# A Methionine-Lined Groove and the Two Helices That Fill It

Methionine is the residue to notice first on this target. Several line the site, most on a helix and the others on the neighboring strands, giving a binder a flexible, greasy surface to settle against. Around them lie charged and polar residues that can reward a well-placed partner or penalize a poor one.

The target is the nascent polypeptide-associated complex protein from an unclassified member of Candidatus Hadarchaeia, possibly one domain of it. Proteins of this family are known for associating with new protein chains as they leave the ribosome. The binder is a small protein that lays two helices, joined by a loop, across the site.

Every structure and every outcome here is computed; nobody has made these binders or measured their binding.

Target sequence: MFPKRIDRRQMERAMRQMGVKMEDLESVREVVIKLADKDIVIPNAQVTRTDMAGQRSYQVSGQEFERKPESELNEDDLKLVMEQAGVDRAAAIQALKESGGDLARAILKLKGG

Starting binder: SREETERWLRRAEAFLAELQEFLRENRASGEPDPGLERMLLKAMGVARVTAAVLREELRRSAQ

Predicted structure:
């Protein structure tokens, strides 16, 4: 006789005997991997979460795209700092750079002086 | 404990070898099942990661 075909339920039982739990996560909107120089975004990713030997891990698949990190200065942020602190564009740029892009810190720095 | 970690590592490696056997059997069959292949590859991935984590724990505990 030919060997029996392994089906999904047999696999899941074998995983349970090993103390491995696998779960497909439902309705994942996206997975974002933030690198130093870019973000990798996987919308509607297929994600399987696994617990084994006290370790939790994630297997991710799907179509990806890349985008720039949120580290660049934003014109709307510059306008807000200028309006709230009453300063020109150059001062707002400098304050935001020194505050790491934090609007509240930049405004407080400019107002408290 | 170190002994418990070593037992889990051996079990994870044995499980990985069993999954590799199943993958070979499925691919060699007259009607390979693509759904089963996807599940086997996922399980193999988790077994590899688990073994790597356990190996690192043993390496650290030996220092």
């Amino acid at each position: 006789m030919f060997p029996k075909r392994i089906d999904r339920r047999q696999m899941e039982r074998a995983m349970r005997q090993m103390g491995v739990k696998m779960e497909d996560l439902e309705s994942v909107r996206e997975v974002v991997i933030k690198l130093a120089d870019k973000d990798i975004v996987i919308p509607n990713a297929q994600v399987t979460r696994t617990d084994m030997a006290g370790q939790r891990s994630y297997q991710v698949s799907g179509q990806e795209f890349e985008r720039k990190p949120e580290s660049e200065l934003n014109e709307d942020d510059l306008k807000l700092v200028m309006e709230q602190a009453g300063v020109d564009r150059a001062a707002a740029i400098q304050a935001l750079k020194e505050s790491g892009g934090d609007l509240a810190r930049a405004i407080l720095k400019l107002k408290g002086g | 404990s170190r002994e418990e970690t070593e037992r889990w590592l051996r079990r994870a490696e044995a499980f990985l070898a069993e999954l590799q056997e199943f993958l070979r059997e499925n691919r060699a069959s007259g009607e390979p099942d693509p759904g089963l292949e996807r599940m086997l590859l996922k399980a193999m991935g988790v077994a590899r990661v688990t073994a790597a984590v356990l190996r690192e724990e043993l390496r650290r505990s030996a220092q």

In the starting design, the binder's helix 1 runs along the target's helix, with Trp8, Phe15 and Leu19 meeting methionines there. Helix 2 crosses from that helix to the strands. Its Lys42 forms a salt bridge with the target's Asp24 and hydrogen bonds with Thr48 and, through the lysine's backbone, Gln59. Each trial below changes the best design so far, called the reference.

## Where the helices meet the strands

Trial 1 is p.Val46Ala, on the binder's helix 2. Val46 rests against the target's Thr50, and the mutation trims it to a smaller hydrophobic side chain.

With p.Val46Ala, the binder is predicted to bind the target far more readily, so the mutation is carried forward. Ala46 still meets Thr50. Elsewhere, the binder's Met39 gains contact with the target's Met15, while Arg11 loses Met18. These modest shifts don't fully explain so large a gain; a better fit for the smaller side chain is a possible inference.

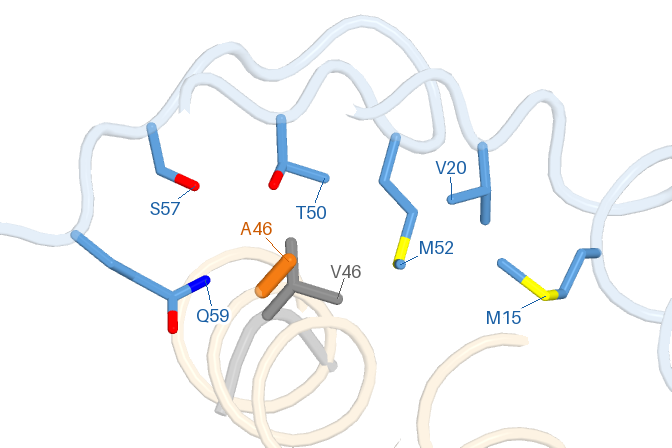
Close-up of p.Val46Ala near the target's Thr50, Met15 and Met52, with the old side chain in gray, the new one in orange and the target's residues in blue. Dashes in these pictures mark polar contacts in a single prediction; the description keeps to bonds found in a majority of the models.

Trial 2 moves to helix 1 with p.Ala12Val. Ala12 only grazes the target's Met18, and valine offers a larger hydrophobic surface at the same place.

The predicted effect of p.Ala12Val on binding, judged against the reference, is a plain improvement, and the valine stays. Val12 now rests against the target's Met52, and the binder's Thr50 also reaches Gln55. The likely reason is the extra greasy surface offered to a methionine.

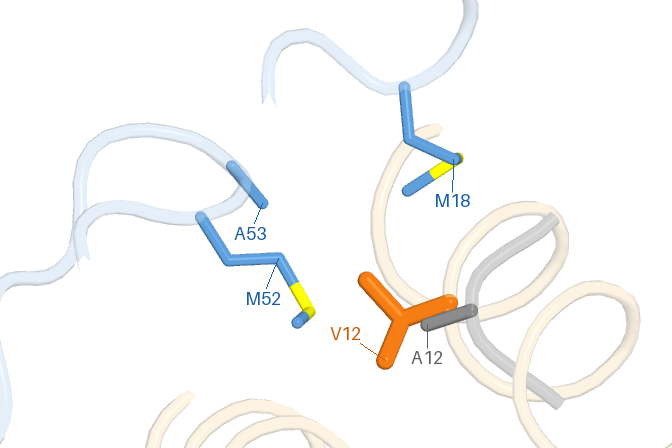
Close-up of p.Ala12Val with the target's Met18, Met52 and Ala53.

Trial 3 returns to helix 2 with p.Thr50Gly. The binder's Thr50 touches the target's Met52 and Gln55; glycine has no side chain to put there.

Per the model, binding after p.Thr50Gly moves sharply downward relative to the reference, which remains unchanged. Gly50 keeps no steady contact with the target. Losing the side chain probably costs the contacts, and glycine also tends to loosen a helix.

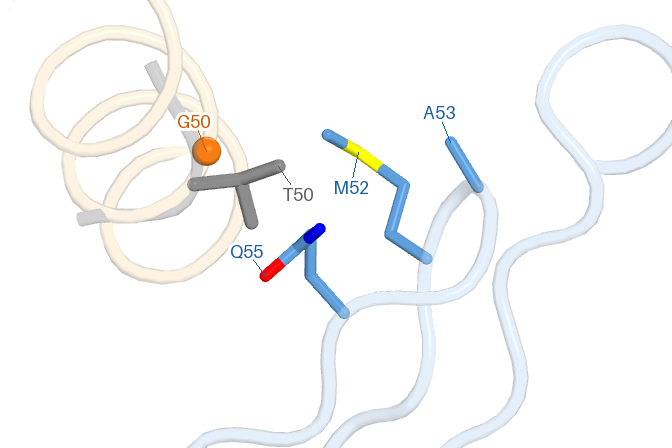
Close-up of p.Thr50Gly with the target's Met52, Ala53 and Gln55.

Trial 4 makes two mutations on helix 2, p.Lys42Ser and p.Glu57Met. Lys42 lies against the target's Met22 and Thr48, pairs with Asp24, and hydrogen-bonds to Thr48 and, by its backbone, Gln59. Glu57 sits at the edge, just brushing Gln55.

If the binder is given p.Lys42Ser and p.Glu57Met together, it will likely bind the target far worse, and neither is kept. Ser42 retains only a contact with Thr48, while Met57 finds no steady partner. The binder's Thr50 also loses Met52 and Gln55, though Met39 gains Met22. The missing charge pair with Asp24 is a plausible cause, but the trial can't separate the two mutations.

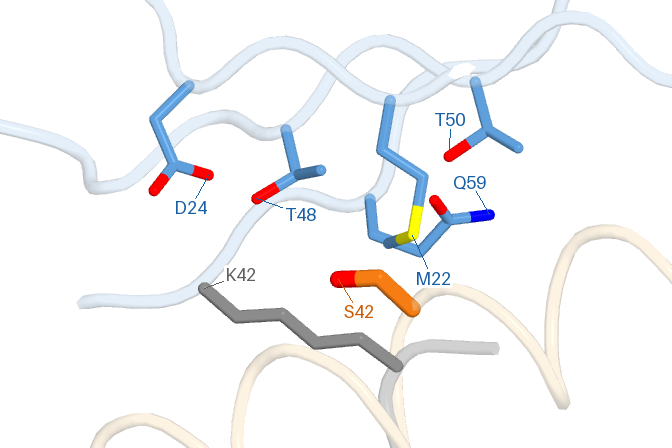
Close-up of p.Lys42Ser with the target's Met22, Asp24, Thr48, Thr50 and Gln59.

Trial 5 is p.Ala47Lys, again on helix 2. Ala47 makes a small, close contact with the target's Met52, and lysine would put a long, charged chain there.

For p.Ala47Lys against the reference, predicted binding gives a large advantage to the reference, which stands. The new lysine can't be placed reliably, so its contacts can't explain the result. A charged chain is, by inference, a poor match for the space beside a methionine.

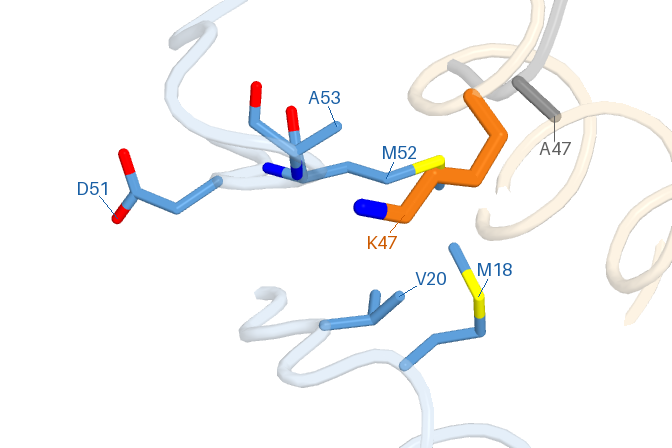
Close-up of p.Ala47Lys, with the variant laid onto the earlier design's pose, near the target's Met18, Val20, Asp51, Met52 and Ala53.

## The far end of helix 1 and the helix facing it

Trial 6 pairs p.Phe22Ile with p.Glu25Arg, both on helix 1. Phe22 touches the target's Ile6, Gln10 and Met11, and Glu25 lies against Lys4. The first mutation swaps an aromatic side chain for a smaller aliphatic one; the second reverses a charge.

With p.Phe22Ile and p.Glu25Arg, the binder is predicted to bind the target more readily, and both join the reference. Ile22 keeps Gln10 and Met11 but exchanges Ile6 for Asp7. Arg25 forms a salt bridge with Asp7 and a hydrogen bond with Gln10. Nearby, the binder's Glu18 gains a hydrogen bond to Gln10, Asp33 meets Lys4, and Leu36 meets Asp7. The new charge pair probably helps, but the credit can't be divided between the two.

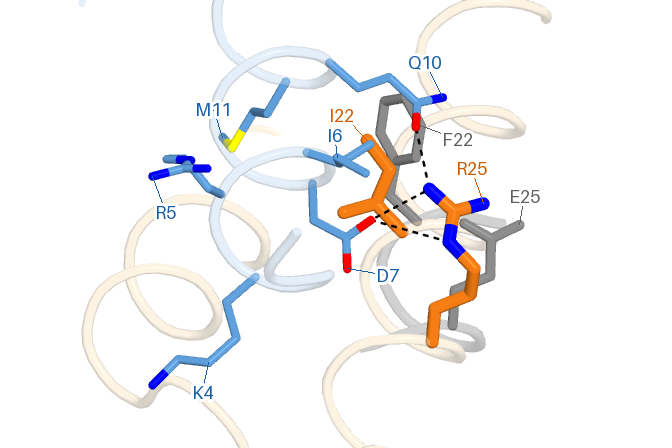
Close-up of p.Phe22Ile and p.Glu25Arg with the target's Lys4, Arg5, Ile6, Asp7, Gln10 and Met11.

Trial 7 is p.Leu40Trp on helix 2. Leu40 faces the target's Met11, and tryptophan is much larger, with an aromatic ring system.

The predicted effect of p.Leu40Trp on binding, judged against the reference, is a plain reduction, so leucine returns. Trp40 holds Met11 and adds Asp7, but the binder's Glu18 loses its hydrogen bond to Gln10 and Leu36 loses Asp7. The likely trouble is bulk: the larger side chain gains a contact while its neighbors lose theirs.

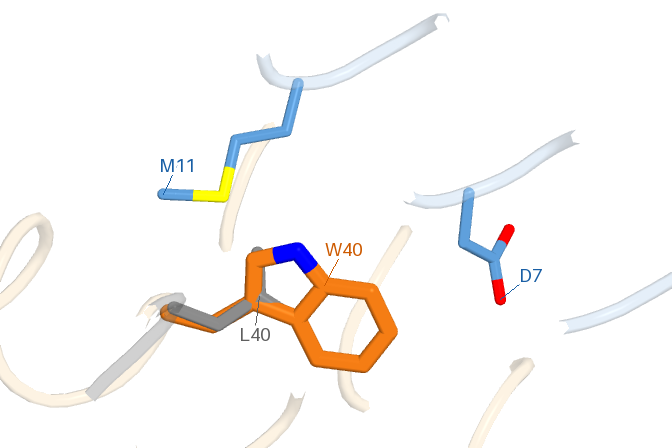
Close-up of p.Leu40Trp with the target's Asp7 and Met11.

Trial 8 takes the next residue, with p.Leu41Phe. Leu41 points mostly away from the target and comes only marginally near Gln59. Phenylalanine is larger and aromatic but still hydrophobic.

Per the model, binding after p.Leu41Phe moves neither up nor down relative to the reference, which is left as it was. Phe41 has the same faint contact with Gln59. A position so far out on the rim probably has little say in binding.

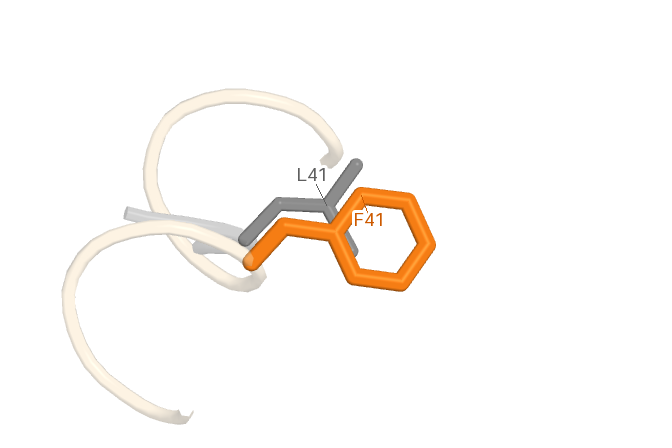
Close-up of p.Leu41Phe, where no target residue is close enough to be drawn.

## Further along helix 2, and the loop before it

Trial 9 revisits the binder's Thr50 with p.Thr50Asp. The threonine still touches the target's Met52 and Gln55, and aspartate is similar in size but negatively charged.

If the binder is given p.Thr50Asp, it will likely bind the target far worse; threonine remains. Asp50 makes only slight contact with Met52 and Gln55, and the binder's Val53 loses Gln55. A negative charge is probably unwelcome beside Met52.

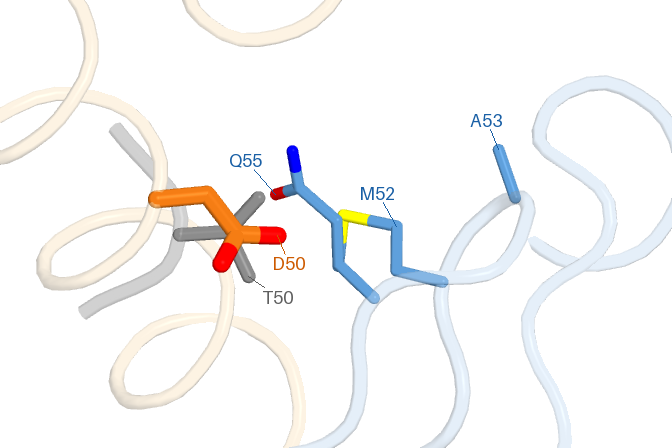
Close-up of p.Thr50Asp with the target's Met52, Ala53 and Gln55.

Trial 10 is p.Leu40Ile, a second look at the residue facing the target's Met11. Isoleucine has the same size and greasiness as leucine, but branches closer to the backbone.

For p.Leu40Ile against the reference, predicted binding is a tie, and the reference keeps its leucine. Ile40 still meets Met11. The binder's Leu19 gains contact with that methionine while Met39 loses it. Similar size and polarity probably explain the even result.

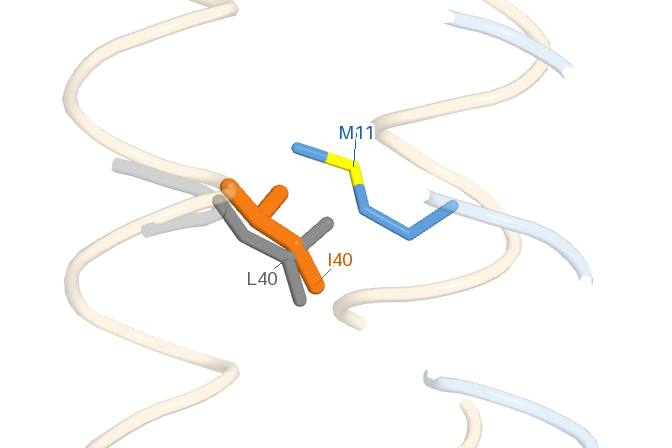
Close-up of p.Leu40Ile with the target's Met11.

Trial 11 goes to the loop between the helices with p.Glu31Met. Glu31 passes close to the target's Lys4 without a firm contact, and methionine removes its negative charge.

With p.Glu31Met, the binder is predicted to bind the target as before, so the mutation isn't carried forward. The backbone at Met31 now hydrogen-bonds to Lys4. That gain may be offset by losing a negative charge near a lysine, though the contacts don't settle it.

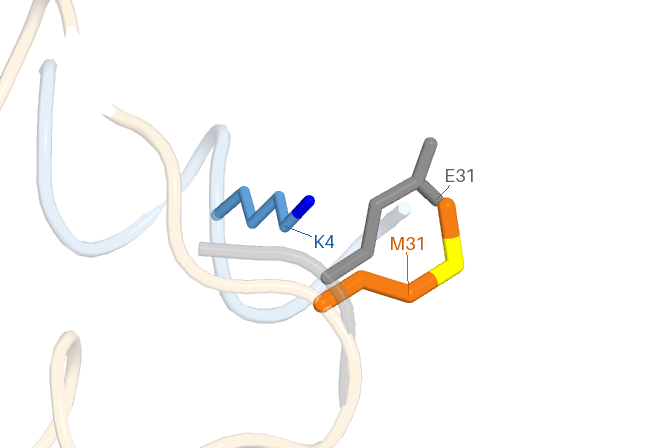
Close-up of p.Glu31Met with the target's Lys4.

Trial 12 is p.Leu41Lys, at the rim position near the target's Gln59. This time the hydrophobic side chain becomes a long, positively charged one.

The predicted effect of p.Leu41Lys on binding, judged against the reference, is neutral, and the reference stays put. Lys41 comes no closer to Gln59 than leucine does. With so little contact, the change in charge probably matters little here.

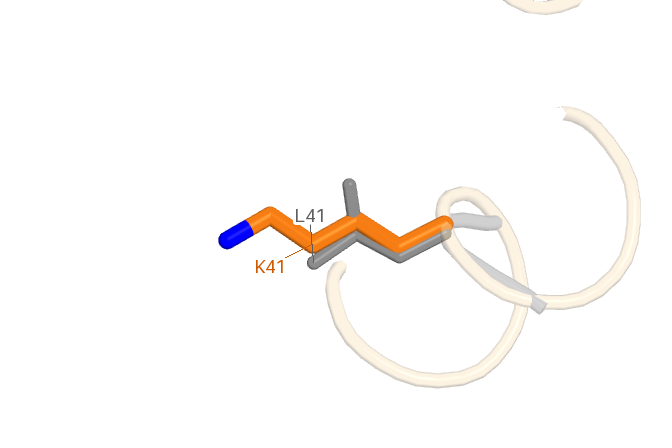
Close-up of p.Leu41Lys, where no target residue is close enough to be drawn.

Trial 13 is p.Leu36Tyr, near the start of helix 2. Leu36 nestles among the target's Asp7, Arg8 and Met11. Tyrosine is larger, aromatic and carries a polar hydroxyl.

Per the model, binding after p.Leu36Tyr moves sharply downward relative to the reference, which keeps leucine. The whole binder shifts. Tyr36 meets Arg5 and its side chain hydrogen-bonds to the backbone of Ile6, but Leu36's former contacts are gone. The binder's Phe15 also loses Val20 and Met52, and Glu18 loses Gln10. Trp8 and Leu19 gain contacts, evidently without making up the difference. Tyrosine is probably too large for leucine's place.

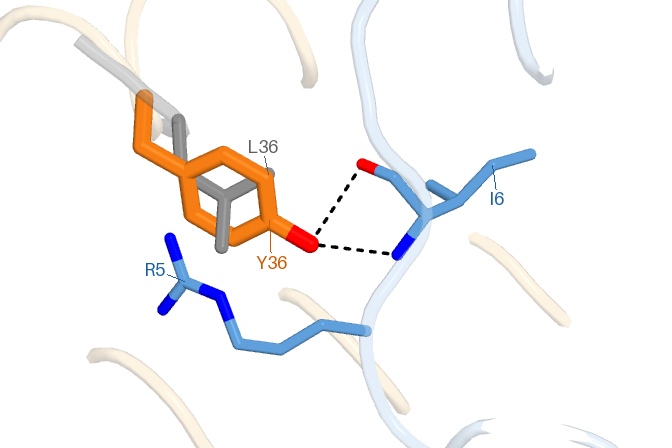
Close-up of p.Leu36Tyr with the target's Arg5 and Ile6, the old binder laid onto the new pose.

Trial 14 is p.Met39Leu. The binder's Met39 touches the target's Met11, and leucine replaces one flexible hydrophobic side chain with a more compact one.

If the binder is given p.Met39Leu, it will likely bind the target no differently; the reference is unchanged. Leu39 keeps the contact with Met11, and the binder's Glu18 gains a salt bridge with the target's Arg13. The preserved greasy contact fits the tie, though the added charge pair brings no visible benefit.

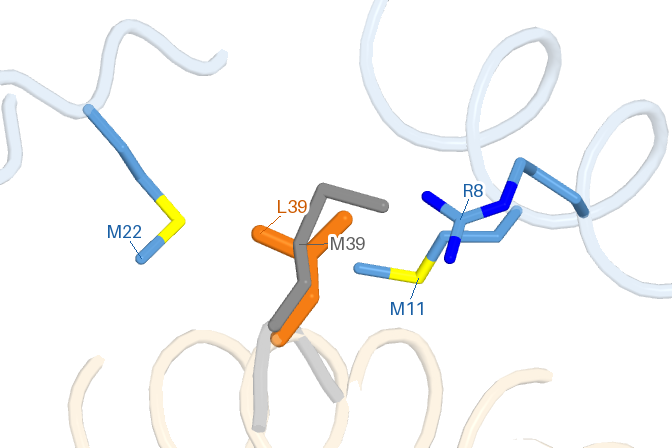
Close-up of p.Met39Leu with the target's Arg8, Met11 and Met22.

## Helix 1 against the target's helix

Trial 15 is p.Ile22Lys. Ile22, now part of the reference, touches the target's Asp7, Gln10 and Met11. Lysine brings a positive charge within the neighborhood of Asp7.

For p.Ile22Lys against the reference, predicted binding gives a large advantage to the reference, and isoleucine stays. Lys22 keeps only a slight contact with Gln10 and forms no salt bridge with Asp7. The binder's Glu18 loses Gln10, while Arg11 and Leu19 gain methionine contacts. Giving up the hydrophobic contact with Met11 is the likely cost.

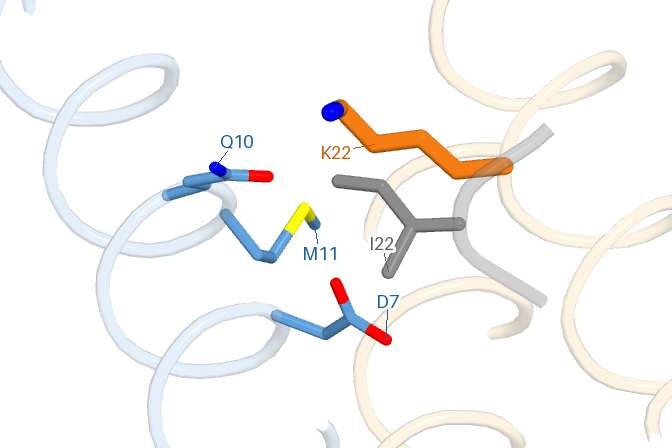
Close-up of p.Ile22Lys with the target's Asp7, Gln10 and Met11.

Trial 16 is p.Phe15Val. Phe15 is a broad contact at the center of helix 1, reaching the target's Ala14, Met15, Met18, Val20 and Met52. Valine is hydrophobic too, but much smaller.

With p.Phe15Val, the binder is predicted to bind the target far less readily, and phenylalanine remains in the reference. Val15 holds on to Ala14 and Met18 but loses the rest. The binder's Ala43 picks up Met15, and Arg11 picks up Met18. Valine is probably too small to fill the space among these residues.

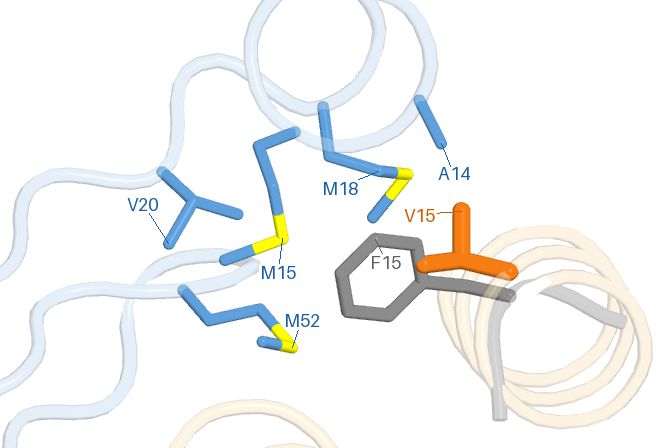
Close-up of p.Phe15Val with the target's Ala14, Met15, Met18, Val20 and Met52.

## Back to the start and middle of helix 2

Trial 17 is p.Leu36Glu. Leu36 still lies against the target's Asp7, Arg8 and Met11, and glutamate could pair with the arginine but would also face the aspartate.

The predicted effect of p.Leu36Glu on binding, judged against the reference, is a plain reduction, so it isn't kept. Glu36 does form a salt bridge with Arg8. However, the binder's Asp33 loses its own salt bridge with Arg8 and its contact with Lys4, and Ile22 loses Asp7. The new pair probably replaces an existing one at the expense of a greasy contact.

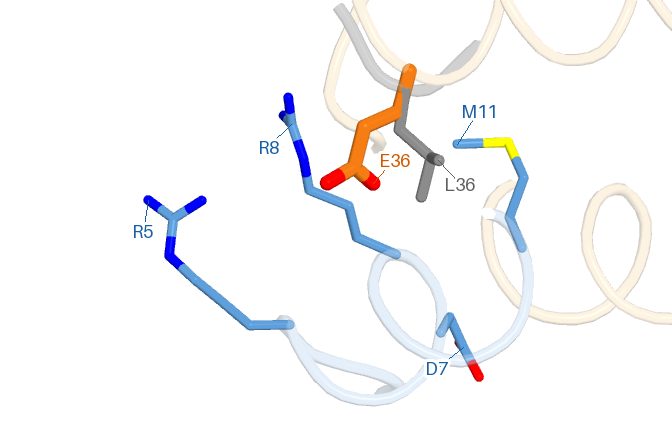
Close-up of p.Leu36Glu with the target's Arg5, Asp7, Arg8 and Met11.

Trial 18 combines p.Leu40Phe and p.Ala47Leu. Leu40 touches the target's Met11, and Ala47 touches Met52. Both mutations add hydrophobic bulk on the same helix.

Per the model, binding after p.Leu40Phe and p.Ala47Leu moves sharply downward relative to the reference, which stands. Phe40 adds Ile6 to Met11, and Leu47 still meets Met52, yet the binder shifts. Its Phe15 loses Val20 and Met52, and Trp8 exchanges Met18 for Met52. Too much bulk is a reasonable inference, but the share due to each mutation is unknown.

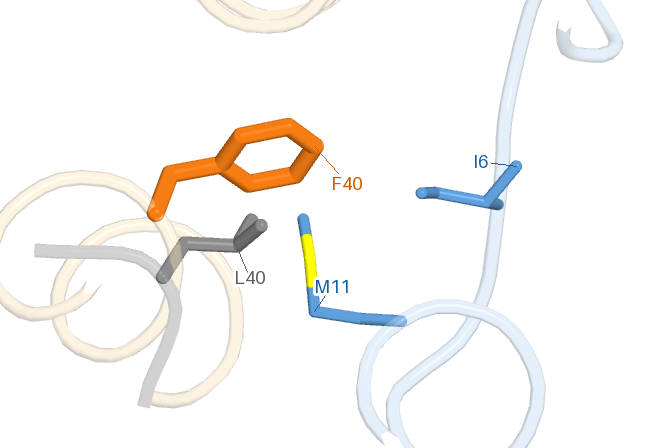
Close-up of p.Leu40Phe with the target's Ile6 and Met11.

The overall best is the design from trial 6, carrying p.Val46Ala, p.Ala12Val, p.Phe22Ile and p.Glu25Arg. It is predicted to bind far better than the starting design, with a confidently modelled interface.

Final binder: SREETERWLRRVEAFLAELQEILRRNRASGEPDPGLERMLLKAMGAARVTAAVLREELRRSAQ

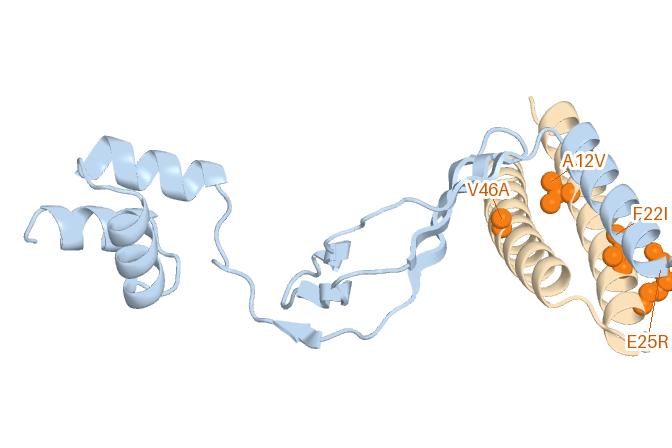
The whole final complex, with the target in pale blue, the binder in pale orange and the side chains that differ from the start as orange spheres.

## What this target wants from a binder

The predictions favor hydrophobic side chains, sized to their places, along the target's methionines. Phe15 is the broad central contact, and cutting it to valine is costly. Position 22 favors isoleucine over lysine; isoleucine also came in with a winning pair, though its own share there is unknown. Position 12 favors valine over alanine, even if its contact with Met52 isn't among the steady ones in the final design.

On helix 2, small is better at position 46, where alanine beats valine. Alanine also looks right at 47: lysine fares badly, and leucine does too, though only alongside another mutation. Leucine suits position 36 better than tyrosine or glutamate. At 40, leucine and isoleucine are equivalent, tryptophan is worse, and phenylalanine is doubtful because it was tried only in a pair. Methionine and leucine serve equally at 39. Threonine at 50 should keep its modest, uncharged side chain.

Charge belongs where the target offers a partner. Lys42 opposite Asp24 and Arg25 opposite Asp7 are the modelled examples to preserve, though each was tested only together with a second mutation. Asp33 similarly faces Lys4 and Arg8. A new salt bridge isn't enough by itself, as glutamate at 36 shows.

What to avoid, then, is charge pressed against the methionines, oversized side chains where helix 2 sits close, and gaps beneath helix 1. Rim position 41 tolerates phenylalanine or lysine, and loop position 31 accepts methionine, all with no predicted change, so both leave room for other design needs.